The target was the bacterial UPF0102 protein DRQ17_01990.

Target sequence: MVHAPYTGGHSDLSPKYRDIGEKTAVDFLLKKGYKILEKNFRFGKLEVDIIALKNDTIVFVEVKRREKSDFGSPEEFVDARKQRRVMKVAKFYMSRNGLFDTHHVRFDVISITGEEILHIEGAYREH

Starting nanobody, numbered sequentially along the chain: QVQLQESGGGLEQPGGSLRLSCATSGVSVSDFFTGWYRQAPGKQRELVATFRSISFTKYADFVEGRFTISRDNAKNTVYLQMNGLRPEDTAVYYCHAEYLEEDADEPDVYWGQGTQVTVSS

This is the structural model for those sequences.
């Protein structure tokens, strides 16, 4: 039997969540009034950590967890290749679910360092 | 190699029920955008239902709440529970799946061979 490619998220440590960072991000978004649509959404080899909804906007969220405050530069939260991969997933997701006519698209990053959460709304966009 | 195999079709009376199954091999069903289409004689193939998650399950208007799509990741299988069958539901039902390779611009599309559903008039 040929094994299909599976993409892992940032961690496989939790049965309900990929890791504690994902759980923290989900809880954070829920408190901010988002509805969670997908966790660890995979389409082929492409993946998105969280897909959420607020008002008329579908938000594709990448979660970054760091052990301490050793931030790289802001542009390295999600590199250009990962941005293109997430945008590709977003195009498919919106199209196949009939959401383009009724919803806007946004790409966010949630960065977690210890107990600190940084939510960057609209961290990148289609060029 | 991705393969989709439908089963569960057959002859049924109006108001009856059938459960269609789409067994998937070669890839995990959780990596696909999946659905069911049908084609009656002399008609074009038409969407019945699509499934990616509970939040993004869609049904054609003619389903009118009678059919339910679902997925069992452990069995790598997609189902279509068909209740309240009508003669106009008579068609070949096809399992459909899409898979996007990392470097592809468009998804690969896969179809099963189909399973015949016949509802007597």
């Amino acid at each position: 039997m040929v094994h299909a490619p599976y993409t892992g998220g940032h961690s496989d440590l939790s049965p309900k969540y990929r890791d504690i960072g994902e759980k923290t991000a989900v809880d954070f978004l829920l408190k901010k009034g988002y509805k969670i649509l997908e966790k660890n959404f995979r389409f082929g080899k492409l993946e998105v950590d969280i897909i959420a909804l607020k008002n008329d906007t579908i938000v594709f969220v990448e979660v970054k967890r760091r052990e301490k405050s050793d931030f790289g530069s802001p542009e390295e939260f999600v590199d250009a290749r990962k941005q293109r991969r997430v945008m590709k997933v977003a195009k498919f997701y919106m199209s196949r679910n009939g959401l383009f006519d009724t919803h806007h698209v946004r790409f966010d990053v949630i960065s977690i360092t210890g107990e600190e959460i940084l939510h960057i709304e609209g961290a990148y966009r289609e060029h | 190699q991705v393969q989709l195999q439908e089963s569960g079709g057959g002859l049924e009376q109006p108001g009856g029920s059938l459960r269609l199954s789409c067994a998937t091999s070669g890839v995990s069903v959780s990596d696909f955008f999946t659905g069911w289409y049908r084609q009656a004689p002399g008609k074009q193939r038409e969407l019945v239902a699509t499934f990616r998650s509970i939040s993004f399950t869609k049904y054609a208007d003619f389903v009118e709440g009678r059919f339910t799509i679902s997925r069992d990741n452990a069995k790598n299988t997609v189902y279509l529970q068909m209740n309240g069958l009508r003669p106009e539901d008579t068609a070949v039902y096809y399992c459909h799946a899409e898979y996007l390779e990392e470097d592809a611009d468009e998804p690969d599309v896969y179809w099963g061979q189909g399973t015949q559903v016949t509802v007597s008039s």

All structures and binding effects described here were predicted rather than measured, and experiments might show otherwise.

The first mutant carried D105E in CDR3, and predicted affinity was essentially unchanged. The binder's Asp105 only grazed target Lys88, and the longer glutamate kept the negative charge without finding a lasting partner. The starting nanobody remained the baseline, the best design so far against which each mutant was compared.

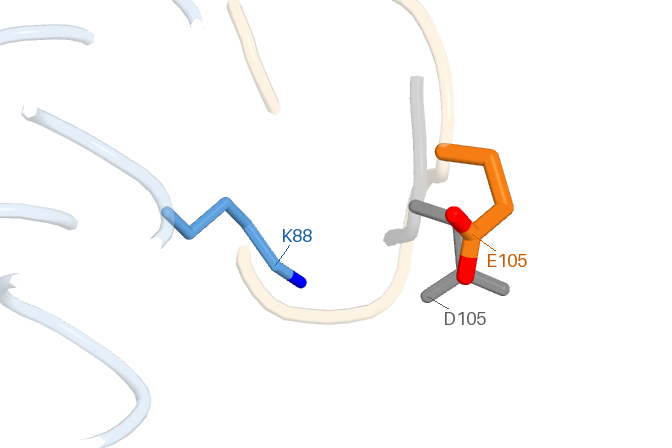
D105E is shown near target Lys88, with the old side chain in gray, the new one in orange and the target in blue. Dashes in these pictures mark polar contacts in a single prediction; a bond that most other predictions lack is treated as absent in the text.

V29I, in CDR1, also ranked about level with the baseline. Neither valine nor the slightly larger isoleucine made sustained contact with the target, so the added carbon apparently had nothing there to bury against. Val29 was retained.

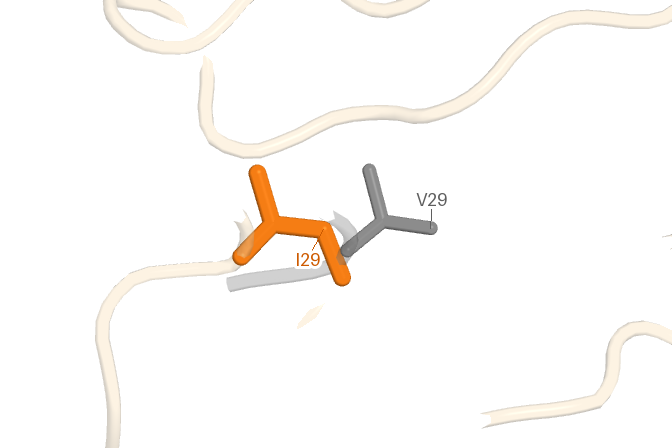
V29I is shown with no target residue close enough to be drawn.

The CDR3 substitution Y99N was predicted to destabilize the complex. The binder's Tyr99 had rested against Gly44 in a target loop, where the absence of a side chain leaves the backbone accessible to a flat ring. A small, polar asparagine probably could not cover this surface as well, although the mutant could not be placed reliably enough to confirm that. It was discarded.

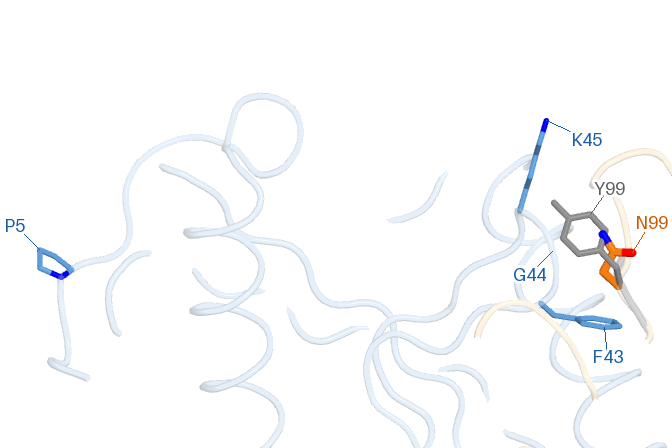
Y99N is shown with target Pro5, Phe43, Gly44 and Lys45.

F33I/R52E/F56Y/E98R altered all three CDRs and ranked worse. In the baseline, Phe33 lay against target Phe43 and Arg96, while Arg52 met target Phe41 and hydrogen-bonded to the backbone of Arg42. The binder's Phe56 sat among target Leu37, Tyr93, Asn97 and Leu99, and its Glu98 contacted target Phe43 and formed a salt bridge with Arg96.

No dependable binding geometry emerged for the mutant. Placing a positive charge opposite target Arg96 through E98R was one plausible cause, but the four effects could not be separated. None of the substitutions was kept.

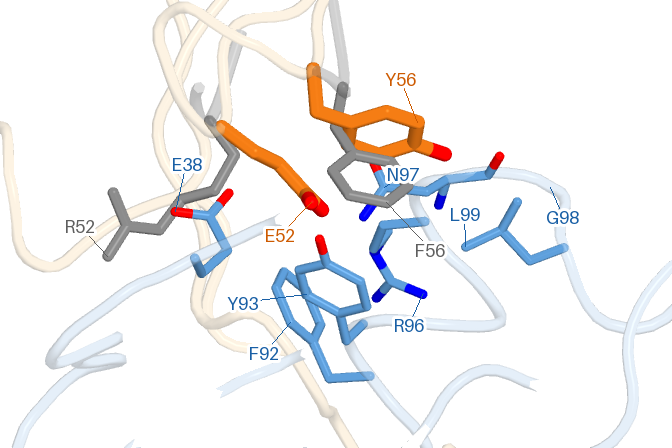
F56Y and R52E are shown with the mutant laid onto the baseline pose, near target Glu38, Phe92, Tyr93, Arg96 and Asn97.

With D31S in CDR1, predicted affinity increased. Asp31 had formed a salt bridge with target Arg42, along with close packing and a backbone-to-backbone hydrogen bond to target Gly44. Serine gave up the salt bridge but preserved the interactions with Gly44, and the binder's Tyr99 gained contact with target Lys45. The smaller, neutral residue may have let the binder settle more comfortably against this loop, outweighing an ion pair, which often contributes little when exposed to water. The mutant became the baseline.

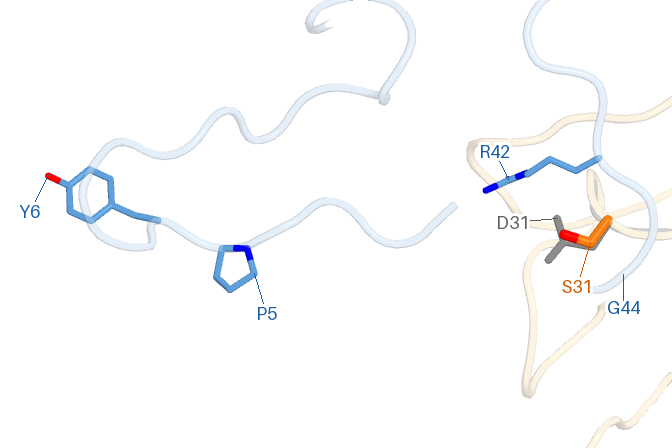
D31S is shown with target Pro5, Tyr6, Arg42 and Gly44.

The predicted effect of L100I, in CDR3, was neutral. Both isomers fitted among target Phe43, Leu46, Lys88 and Phe92, and both made a main-chain hydrogen bond with target Lys45. This largely nonpolar patch seemed to accept either branching pattern. A new hydrogen bond from the binder's Arg52 to the backbone of target Arg96 brought no evident benefit, and the baseline was left as it was.

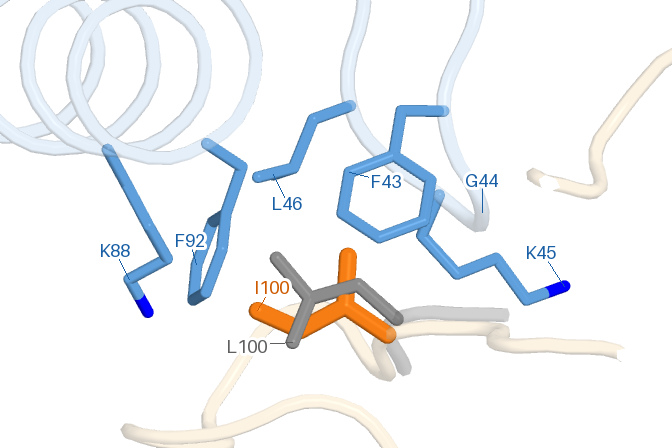
L100I is shown with target Phe43, Gly44, Lys45, Leu46, Lys88 and Phe92.

S30N/R52L/F56N/L100I, spread over the three CDRs, improved the modelled interface. Position 30 only brushed target Arg42 before and after, and Ile100 reproduced the contacts of leucine. The clearer differences were in CDR2. Arg52, which in this baseline leaned on target Asn97, gave way to a leucine lying against target Arg96. Asn56 exchanged the broad packing of phenylalanine for a hydrogen bond to target Asn97.

Removing a positive charge near Arg96 and supplying a polar partner for Asn97 could both have helped. L100I alone had been neutral, which pointed toward the other substitutions or their combination, but none could be credited individually. All four entered the baseline.

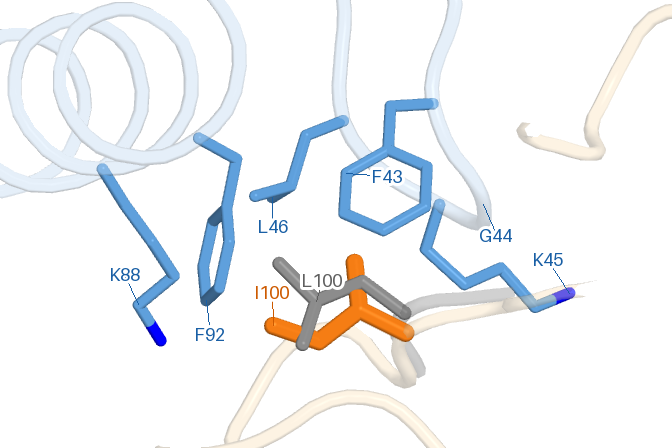
L100I, one substitution of the combined mutant, is shown with target Phe43, Gly44, Lys45, Leu46, Lys88 and Phe92.

S55A in CDR2 made no appreciable difference to predicted affinity. Ser55 had hydrogen-bonded to target Glu38 and the backbone of Leu37, whereas alanine, lacking the hydroxyl, only skimmed these strand residues. The contact between the binder's Tyr99 and target Lys45 also disappeared. The hydrogen bonds may have been worth little more than the bonds to water that they replaced. With nothing gained, Ser55 stayed.

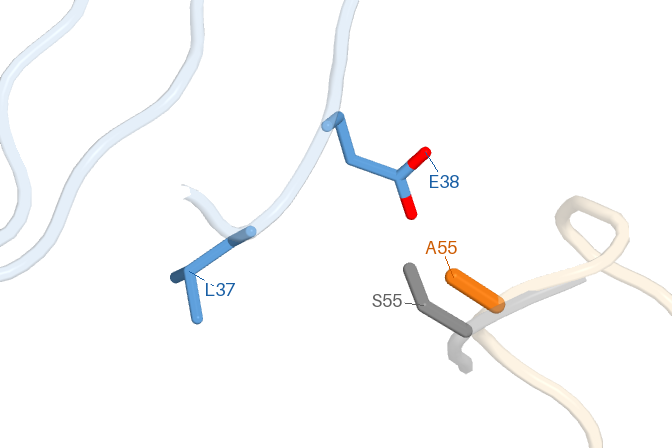
S55A is shown with target Leu37 and Glu38.

E102D, which shortened an acidic side chain in CDR3, was predicted to stabilize the complex. Like glutamate, aspartate formed salt bridges with the target's helical residues Arg81 and Arg85 and lay against Lys45. It lost the packing against Arg85, while a backbone hydrogen bond to target Lys88, seen in the starting design but absent from the current baseline, returned. The shorter side chain may have drawn the loop toward the helix while keeping the charges paired. Asp102 was carried forward.

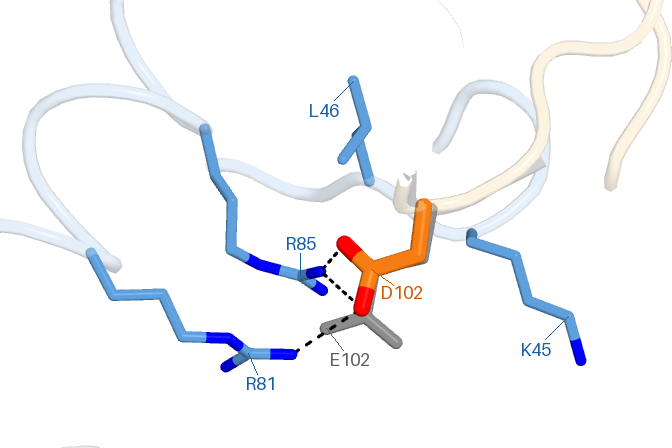
E102D is shown with target Lys45, Leu46, Arg81 and Arg85.

At the neighbouring CDR3 position, E101Y had a strongly negative predicted effect. Glu101 made only glancing contact with target Lys45, yet the tyrosine mutant had no reliable placement on the target. So slight a contact did not explain so large a loss. The acid may have complemented the basic surface at a distance, or the ring may have disturbed the loop. The substitution was rejected.

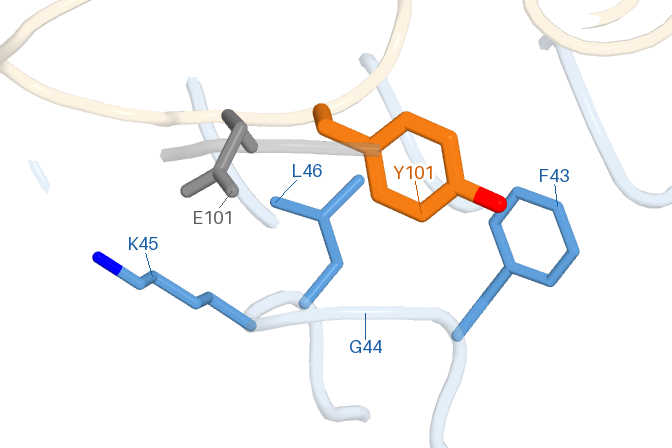
E101Y is shown with target Phe43, Gly44, Lys45 and Leu46.

When E98Y was introduced into CDR3, predicted affinity decreased sharply. Glu98 had combined contact with target Phe43 and a salt bridge to Arg96. Tyrosine still touched both residues but could not pair with the arginine's charge. Packing alone therefore appeared to be a poor replacement for the carboxylate, though the added bulk may also have mattered. The baseline kept Glu98.

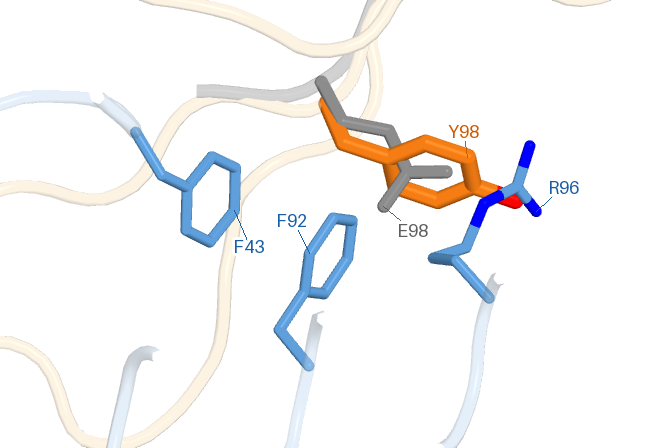
E98Y is shown with target Phe43, Phe92 and Arg96.

With Y99L, also in CDR3, the modelled interface deteriorated markedly. Leucine still rested on target Gly44, but the binder's Ile100 lost its main-chain hydrogen bond to target Lys45, and Asp102 lost its packing against the same lysine. Together with Y99N, this suggested that tyrosine helped hold CDR3 in register with the target loop, a role that neither a small polar nor an aliphatic side chain filled. Tyr99 was retained.

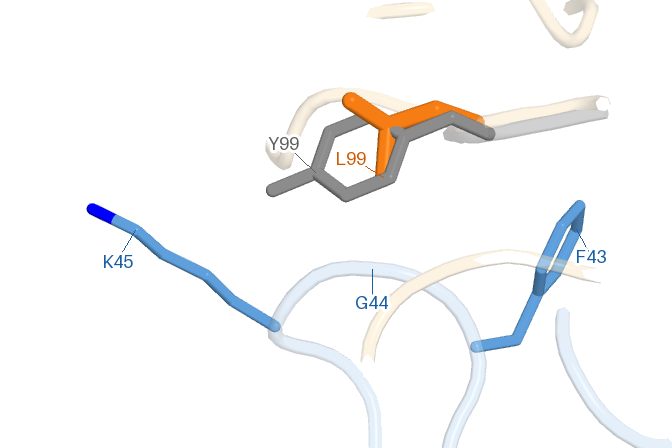
Y99L is shown with target Phe43, Gly44 and Lys45.

The CDR3 mutant D103E ranked neither better nor worse. Both acids sat at the edge of contact with target Lys88, so the extra length changed neither the charge nor the interaction. The substitution was not adopted.

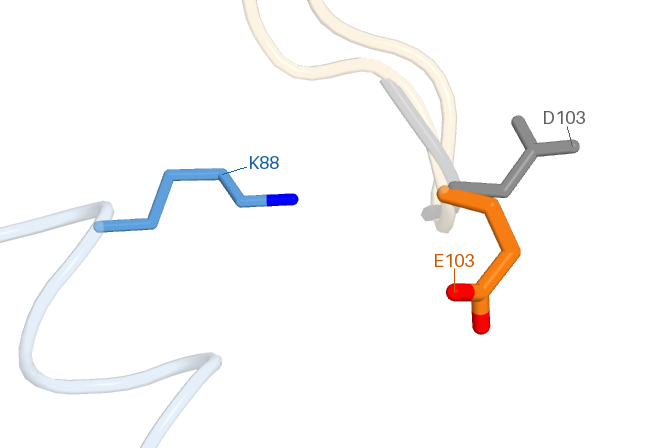
D103E is shown with target Lys88.

N30S/S55V/D105V/P107Y, which involved all three CDRs, ranked far worse. In the baseline, Asn30 had only marginal contact with target Arg42, as did Asp105 with target Lys88 and Lys91. Ser55 hydrogen-bonded to target Leu37 and Glu38, and Pro107 nestled against target Phe43 and Phe92.

The mutant gave no trustworthy bound structure. Replacing a compact, rigid proline with tyrosine might have both loosened CDR3 and crowded the aromatic patch, but the other substitutions could also have contributed. The whole set was dropped.

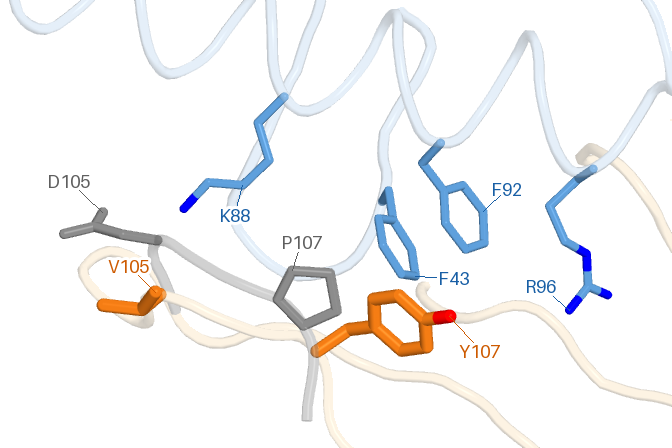
P107Y and D105V are shown with target Phe43, Lys88, Phe92 and Arg96.

For V109Q, near the end of CDR3, the predicted effect was positive. Neither residue made persistent contact with the target, so the interface contacts did not account for the gain. An indirect influence on loop conformation was possible. Gln109 was incorporated into the baseline.

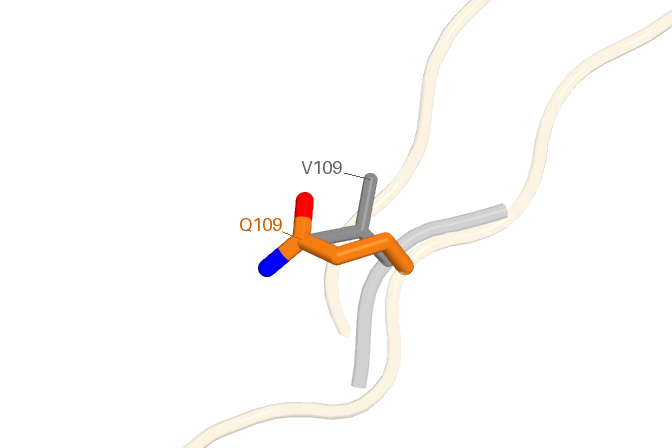
V109Q is shown with no target residue near enough to be drawn.

The best design overall was thus S30N/D31S/R52L/F56N/L100I/E102D/V109Q. It ranked far better than the starting nanobody, and its interface was predicted with moderate confidence.

Final sequence: QVQLQESGGGLEQPGGSLRLSCATSGVSVNSFFTGWYRQAPGKQRELVATFLSISNTKYADFVEGRFTISRDNAKNTVYLQMNGLRPEDTAVYYCHAEYIEDDADEPDQYWGQGTQVTVSS

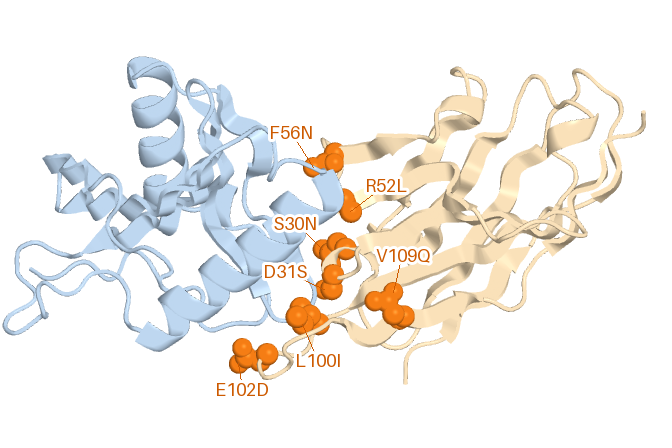
The whole final complex is shown with the target in pale blue, the binder in pale orange and the side chains that differ from the start as orange spheres.

Taken together, the predictions favored a binder whose CDR3 covered the target's nonpolar patch and paired with the surrounding positive charges. The patch around target Phe43 and Phe92 was met by leucine or isoleucine at binder position 100 and by Pro107, supported by Phe33 from CDR1. Acidic binder residues supplied the charge pairing: Glu98 with target Arg96, Glu106 with target Lys91, and position 102, preferably aspartate, with target Arg81 and Arg85. The target's Gly44–Lys45 loop was best served by tyrosine at binder position 99, together with backbone hydrogen bonds from positions 100 and 31, where serine was preferred to aspartate.

In CDR2, leucine at 52 and asparagine at 56 were favored as part of a group, while the hydroxyl of Ser55 appeared dispensable. Away from the interface, glutamine was preferred to valine at 109, and conservative substitutions at the peripheral positions 29, 103 and 105 offered nothing. The predictions argued against exchanging the binder's Glu98 or Glu101 for tyrosine, against replacing Tyr99 with a smaller nonaromatic residue and, less certainly, against combinations that disturbed Phe33 or Pro107.